# Mutating an antibody Fv against an actinomycete heme-binding protein

The target is a heme-binding protein from Actinomycetes: MTALSQALAIVEHVRTSAEESGLRVSCSVVDAQGHEIVTMRMDRATWFTPGIARVKAQTAAALKRDTSALGALREAFPDLLDQVGEQLSFTPTTLSGGVIHASGVAVGVSGAHPDQDVSLAKGAIAHVLDG

The starting antibody Fv: VH: QVQLVQSGAEVKKPGASVKVSCKASGYTFTNSYMHWVRQAPGQGLEWMGRIDPEDGETKYAPRLQDRVTMTRDTSTSTVYMELSSLRSEDTAVYYCASFVADLEYWGQGTTVTVSS VL: DVVMTQSPLSLPVTLGQPASISCKSSQSLVSSSGITFLNWFQQRPGQSPRRLIYQVKSRAPGVPDRFSGSGSGTDFTLKISRVEAEDVGVYYCLQRTRNRGLFGQGTRLEIK

Co-folded model of the target and the binder:
């Protein structure tokens, strides 16, 4: 399966699962180097959610960890992410919803509650990359 | 922590109506569908319908669509299920529930008894 | 229009032995994305239902790995590799979309 085919399957899994639940989200998939492969916005998802989904995916890829895990890092080292952000082409986020896979592929979801965003991303990763 | 808290038990006579409430906390109320499921004594689970709390759009089980109405109040984060023209067969525990991917929440259940 | 049929409706099992519950739909449940929204629920006596399996084979959080789901199209199976005393209850399959939900009749699992 090609990188593009995997990314398309991931966003379709997120879209279908969100639609089934009545959610309206955006989803972005990036490779291990942080290059965007695909970004999807569901109908009626808020206009800024694709951008947030991208930043969540890029942050997870760059820092090699789920964005939900970055809250503790910021708590321990309050200025670290700002200093890292000055060296990147984007500002890292600690918002939950960026999830990394062992392959280095990262998925960002935005538009629902943080726990829901994470659950959608993890479900798609498990189905497509681990299944 | 998400909680779904339902209104208390009801006893009704045939032909009356009942309105059961389900108050959500821990999530933005307008985030995902709220489902209603009932269970008559000794019987299986029956899906009654669902409401989108954001815009009030509903879908109902065909068996019940003539008698069930679901509404919501966004200011109190509450959904309501009203069942009219009650019959003894409507005696059941009524649950509200929400599901998103691996996330699952159920109300505690509301017992409605229809008897003469 | 879709009918969900479970078998068996009653399943006595010796403790420690495997159990298998079938759920058949009258029509294919596969969506255009290849996702099938087929869930398995457990209801212990006197308790609210709890979801065991979603999307055919994915275990819900906290569900032991002795529970597994499988199937496709119209035929789905819930398996318990070794039945424990706490597994007593009624098991339901559910087909759910944004527009409807249909439960099977339930399978009562009992220890012999």
């Amino acid at each position: 399966m090609t990188a593009l085919s995997q990314a398309l399957a991931i966003v379709e899994h997120v879209r279908t699962s969100a639609e089934e639940s009545g959610l309206r989200v955006s989803c972005s998939v990036v490779d291990a180097q942080g290059h965007e492969i695909v970004t999807m916005r569901m109908d009626r998802a808020t206009w800024f959610t694709p951008g947030i989904a991208r930043v969540k995916a890029q942050t997870a890829a760059a820092l090699k960890r789920d964005t939900s895990a970055l809250g503790a890092l910021r708590e321990a080292f309050p200025d670290l992410l700002d200093q890292v952000g000055e060296q990147l082409s984007f500002t890292p986020t600690t918002l939950s919803g960026g999830v990394i896979h062992a392959s280095g592929v990262a998925v960002g979801v935005s538009g629902a509650h943080p726990d829901q965003d994470v659950s959608l991303a993890k479900g798609a990763i498990a189905h497509v990359l681990d299944g | 922590q998400v909680q779904l808290v339902q209104s208390g038990a009801e006893v009704k006579k045939p032909g009356a109506s009942v309105k059961v409430s389900c108050k959500a906390s821990g999530y933005t109320f307008t985030n995902s569908y709220m489902h209603w499921v009932r269970q008559a004594p000794g019987q299986g689970l029956e899906w009654m319908g669902r409401i989108d709390p954001e815009d009030g759009e509903t879908k109902y089980a065909p068996r019940l669509q003539d008698r069930v109405t679901m509404t919501r109040d966004t200011s109190t984060s509450t959904v309501y299920m009203e069942l009219s023209s009650l019959r003894s067969e409507d005696t059941a525990v009524y649950y509200c529930a929400s599901f998103v991917a691996d996330l699952e929440y159920w109300g505690q259940g509301t017992t409605v008894t229809v008897s003469s | 229009d879709v009918v969900m049929t479970q078998s068996p409706l009653s399943l006595p099992v010796t403790l420690g032995q495997p159990a298998s519950i079938s759920c058949k739909s009258s029509q294919s449940l596969v969506s255009s994305s290849g996702i099938t929204f087929l869930n398995w629920f457990q209801q212990r006596p006197g308790q609210s239902p709890r979801r065991l399996i979603y999307q055919v084979k994915s275990r819900a959080p906290g569900v032991p790995d002795r529970f597994s789901g499988s199937g496709s199209g119209t035929d789905f199976t819930l398996k318990i590799s070794r039945v424990e005393a706490e597994d007593v209850g009624v098991y339901y399959c559910l087909q759910r979309t944004r527009n409807r939900g249909l439960f099977g009749q339930g399978t009562r699992l009992e220890i012999k």

Numbering is sequential along each chain and follows no antibody scheme. All structures and binding effects here are computed predictions, not measurements.

The site combines two mostly helical stretches of the target, roughly Glu12 to Leu23 and His113 to Leu120. The light chain covers the first helix. Heavy-chain CDR-H1 and CDR-H3 span the end of that helix and the second stretch, while acidic CDR-H2 residues pair with target Arg24 and Arg44.

## Heavy-chain leucine 103 to isoleucine, light-chain serine 33 to threonine

This variant is predicted to be strongly affinity-lowering. Heavy-chain Leu103 in CDR-H3 rests against target Asp115, Gln116 and Ser119, while light-chain Ser33 in CDR-L1 touches target Glu12 and hydrogen-bonds to Thr16. Both replacements branch near the backbone and may crowd the helices, but the variant has no reliable bound model to check. The starting Fv remains the working design.

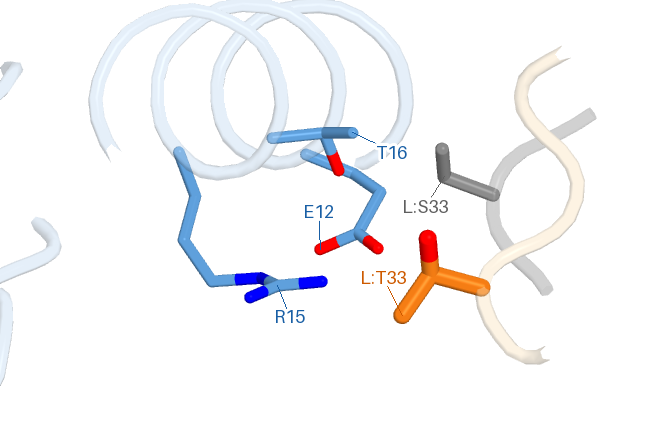
Light-chain serine 33 (gray) to threonine (orange), overlaid on the earlier pose, with target Glu12, Arg15 and Thr16 in blue. These views use one predicted model apiece and draw its polar contacts as dashes; the text goes by what most predictions agree on, which may be fewer bonds.

## Light-chain arginine 96 to lysine and arginine 98 to serine

With this pair, the Fv is a tighter predicted binder than the working design. In CDR-L3, Lys96 keeps the salt bridge to target Glu20, and position 98 trades contact with target Glu19 for Glu20. Smaller side chains may fit better around that glutamate, though neither mutation can be credited separately. Both are carried forward.

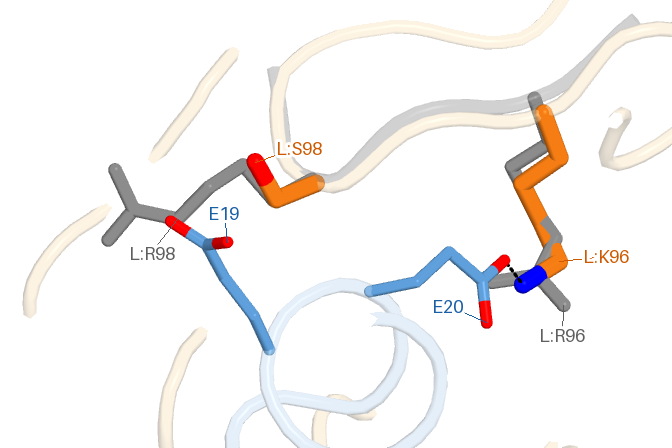
Light-chain arginine 96 to lysine and arginine 98 to serine, with target Glu19 and Glu20.

## Heavy-chain asparagine 31 to tyrosine

Modelled affinity is far lower than the working design's. There, Asn31 in CDR-H1 only brushes target Gly22, Leu23 and Gln116, and with tyrosine the complex becomes uncertain. Light contact need not mean room for a ring, so crowding is plausible. Asparagine stays.

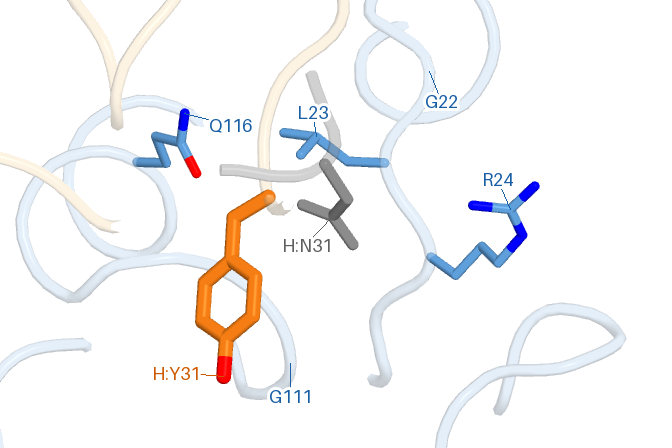
Heavy-chain asparagine 31 to tyrosine, overlaid on the earlier pose near target Gly22, Leu23 and Gln116.

## Light-chain serine 98 to glycine

This mutation is expected to make the Fv bind much worse. Ser98 lies against target Glu20, whereas the glycine variant cannot be placed reliably. Losing the side chain may both remove that contact and loosen CDR-L3, and serine is kept.

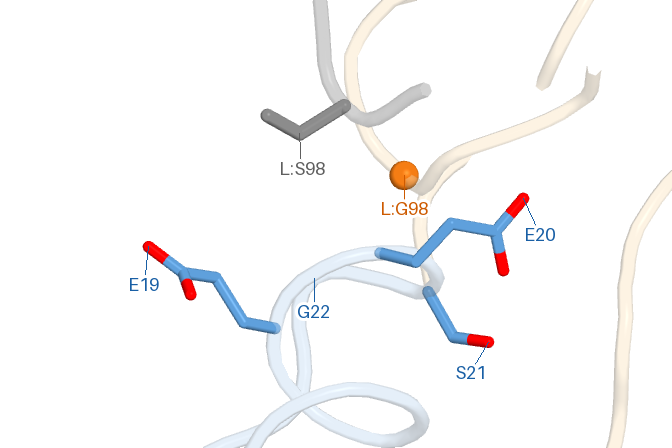
Light-chain serine 98 to glycine, overlaid on the earlier pose beside target Glu19 through Gly22.

## Heavy-chain tyrosine 33 to leucine

The prediction marks this variant as sharply affinity-lowering. Tyr33 in CDR-H1 covers target Glu20, Ser21 and Gly22 and forms a backbone-to-backbone hydrogen bond with Ser21. Leucine could make that bond in principle, yet yields no convincing complex, suggesting that the ring matters. Tyrosine stays.

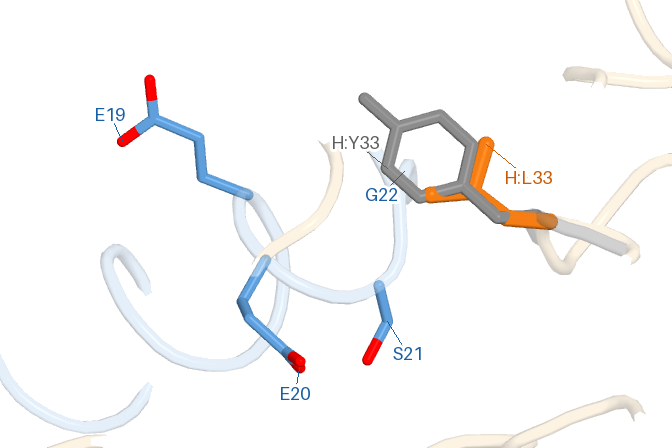
Heavy-chain tyrosine 33 to leucine, overlaid on the earlier pose beside target Glu19 through Gly22.

## Light-chain lysine 96 to histidine

Histidine here gives a far looser predicted binder. Lys96 pairs with target Glu20, while histidine's contacts cannot be assigned with confidence. Being shorter and mostly uncharged at neutral pH, it probably cannot maintain the bridge that both lysine and arginine form. Lysine is kept.

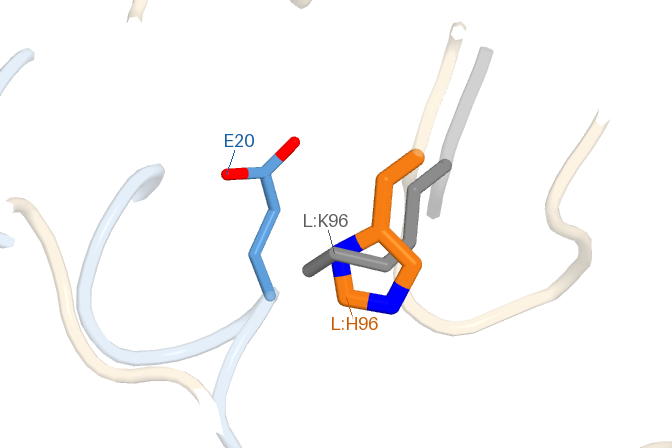
Light-chain lysine 96 to histidine, with target Glu20.

## Heavy-chain phenylalanine 99 to tyrosine, light-chain glutamine 55 to threonine

Compared with the working design, computed affinity is much lower. Heavy-chain Phe99 hydrogen-bonds through its backbone to target Ser21, and light-chain Gln55 in CDR-L2 bonds to target His13 and Ser17. The variant's binding geometry is unresolved. Threonine may fall short, or tyrosine's hydroxyl may not fit. Neither is adopted.

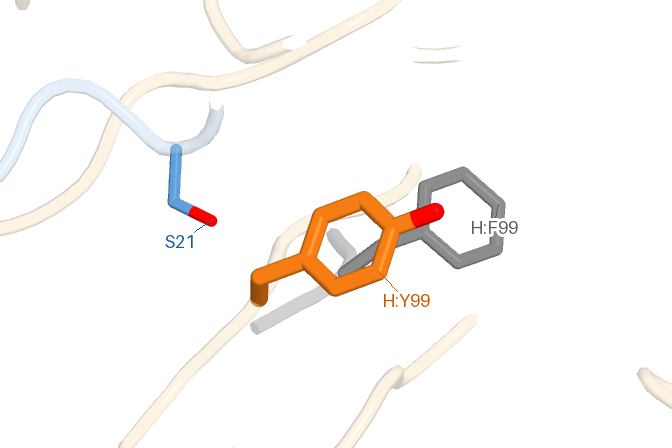
Heavy-chain phenylalanine 99 to tyrosine, overlaid on the earlier pose beside target Ser21.

## Heavy-chain tyrosine 33 to serine, light-chain isoleucine 35 to threonine

Together these make predicted binding far worse. Serine removes the ring over target Glu20 through Gly22, and threonine puts a polar group where light-chain Ile35 meets target His13 and Thr16. No dependable complex emerges, perhaps because both chains lose packing surface. The pair is dropped.

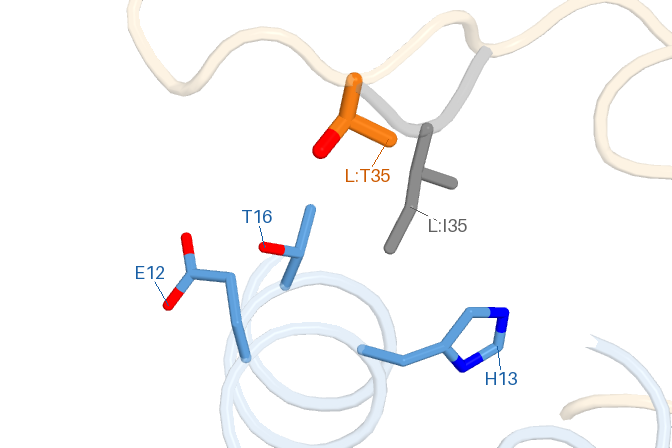
Light-chain isoleucine 35 to threonine, overlaid on the earlier pose near target Glu12, His13 and Thr16.

## Light-chain phenylalanine 37 to lysine

This variant is modelled as severely affinity-lowering. Phe37 in CDR-L1 lies across target Thr16, Ser17 and Glu20. Lysine might seem a good partner for the glutamate, but leaves the binding mode uncertain. A flexible charged chain probably cannot replace the broad ring, which stays.

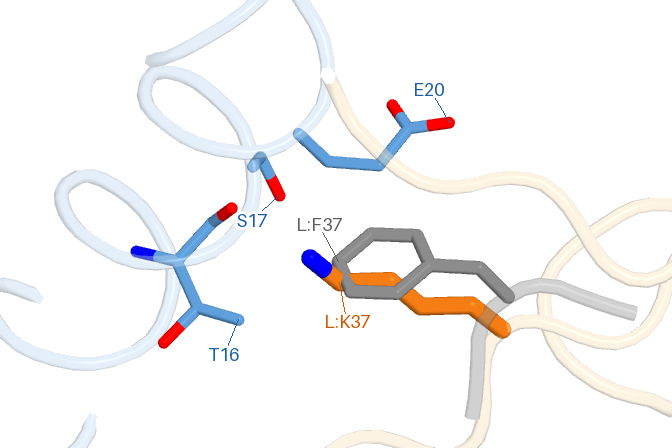
Light-chain phenylalanine 37 to lysine, overlaid on the earlier pose with target Thr16, Ser17 and Glu20.

## Heavy-chain tyrosine 33 to asparagine

The resulting Fv is predicted to be a much looser binder. Tyrosine's packing over target Glu20 through Gly22 gives way to a poorly defined interface. A small amide apparently substitutes no better than leucine does, and the working design is unchanged.

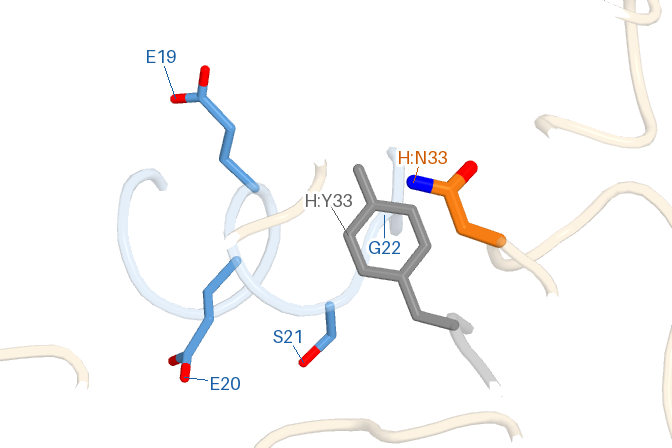
Heavy-chain tyrosine 33 to asparagine, with target Glu19 through Gly22.

## Heavy-chain tyrosine 33 to methionine, light-chain isoleucine 35 to glycine

Expected affinity falls far below the working design's. Methionine lacks the flat face that covers the target around Ser21, and glycine has no side chain to offer target His13 and Thr16. Either loss could explain why the variant has no trustworthy placement. Neither mutation is retained.

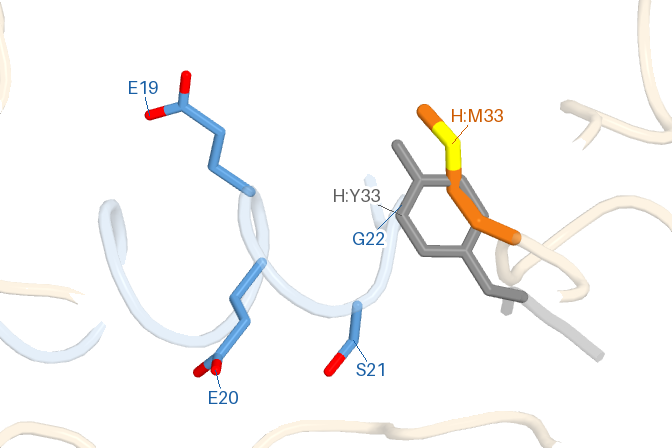
Heavy-chain tyrosine 33 to methionine, with target Glu19 through Gly22.

## Light-chain serine 33 to threonine

On its own, this mutation makes modelled binding much worse. Threonine retains the hydroxyl that serine offers target Thr16, yet the complex is no longer well defined. The added methyl may not fit beside target Glu12 and Thr16. This could also account for the first variant, leaving the effect of heavy-chain Ile103 unknown. Serine stays.

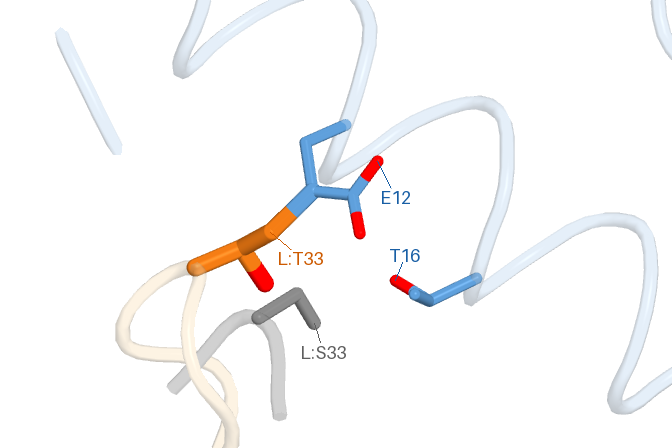
Light-chain serine 33 to threonine, with target Glu12 and Thr16.

## Heavy-chain aspartate 52 to tryptophan and alanine 101 to glutamine

This pair is computed to be strongly affinity-lowering. Asp52 in CDR-H2 forms a salt bridge with target Arg24, and Ala101 in CDR-H3 sits against target Ser119. The new contacts are uncertain, so lost charge and added bulk both remain possible causes. The pair is discarded.

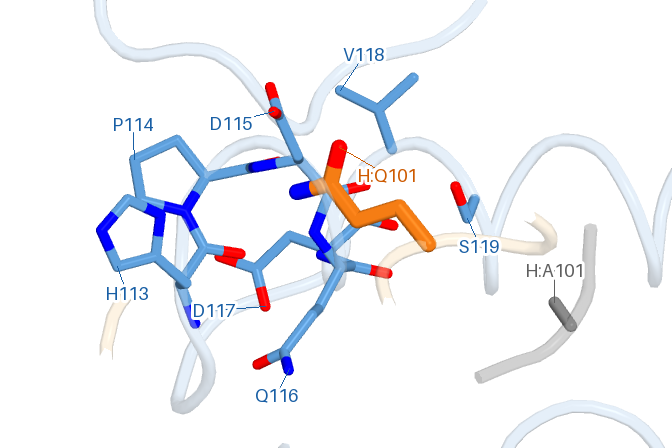
Heavy-chain alanine 101 to glutamine, overlaid on the earlier pose beside target His113 through Ser119.

## Light-chain serine 31 to aspartate and serine 98 to glycine

These mutations yield a far looser binder in the prediction. Ser31 grazes target Thr16 and Ser98 contacts target Glu20, but the variant has no credible bound arrangement. Gly98 is already damaging alone, so little can be concluded about aspartate. Both serines stay.

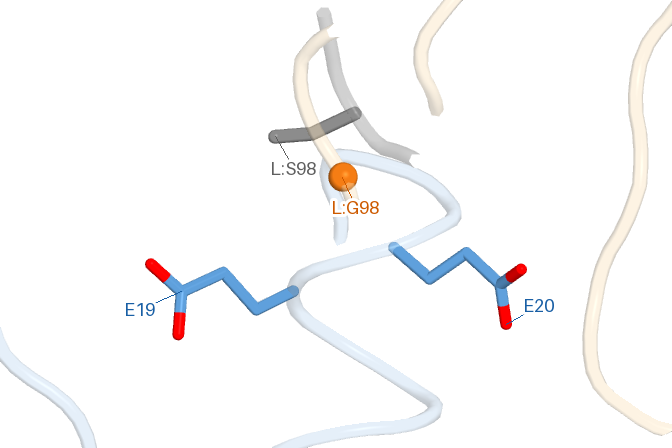
Light-chain serine 98 to glycine, with target Glu19 and Glu20.

## Heavy-chain threonine 30 to phenylalanine

Predicted affinity is higher than the working design's. Thr30 in CDR-H1 only skims target Gln116, and phenylalanine makes no lasting target contact, so direct packing does not explain the gain. Elsewhere, the heavy-chain Phe29 backbone gains a hydrogen bond to target His113, heavy-chain Asn31 settles against target Leu23, and light-chain Ser33 against target Thr16. The ring may act by adjusting the loop's shape. It is kept.

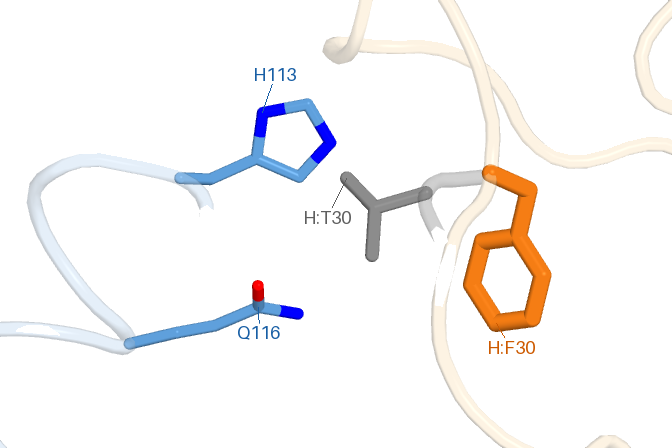
Heavy-chain threonine 30 to phenylalanine, with target His113 and Gln116.

## The final design and what the target wants

The best design overall: VH: QVQLVQSGAEVKKPGASVKVSCKASGYTFFNSYMHWVRQAPGQGLEWMGRIDPEDGETKYAPRLQDRVTMTRDTSTSTVYMELSSLRSEDTAVYYCASFVADLEYWGQGTTVTVSS VL: DVVMTQSPLSLPVTLGQPASISCKSSQSLVSSSGITFLNWFQQRPGQSPRRLIYQVKSRAPGVPDRFSGSGSGTDFTLKISRVEAEDVGVYYCLQKTSNRGLFGQGTRLEIK

It combines heavy-chain Phe30 with light-chain Lys96 and Ser98. It is predicted to bind far better than the start, with a confidently modelled interface.

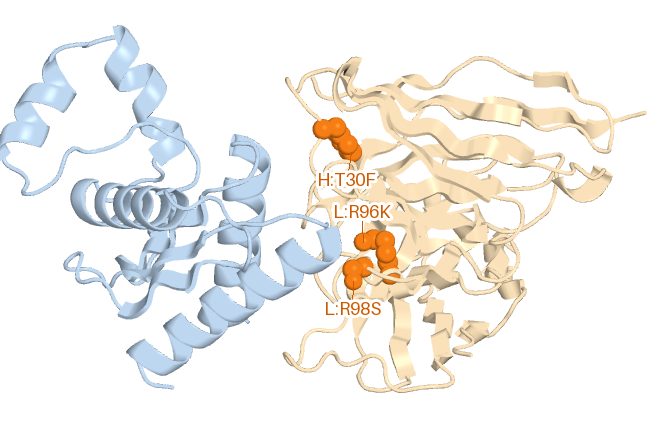
The final complex, with the target pale blue, the Fv pale orange and the mutated side chains as orange spheres.

Along the target's first helix, the predictions favor aromatic packing from heavy-chain Tyr33 and light-chain Phe37, plus a long, positive side chain at light-chain 96 facing target Glu20. They also favor serine at light-chain 33 and 98. Light-chain Ile35 and Gln55 add packing and hydrogen bonds, though neither is mutated alone.

At the second stretch, the favored design uses heavy-chain Tyr27 and the Phe29 backbone around target His113, with Phe30 apparently helping indirectly. Heavy-chain Val100, Ala101 and Leu103 supply aliphatic packing, and Asp102 hydrogen-bonds to target Ser119. The starting CDR-H2 salt bridges are absent from the final contacts, so their importance is unclear.

The predictions argue against replacing the interface rings, weakening the charge at light-chain 96, putting tyrosine at heavy-chain 31 or introducing glycine at light-chain 98. Even one extra methyl at light-chain 33 is strongly disfavored.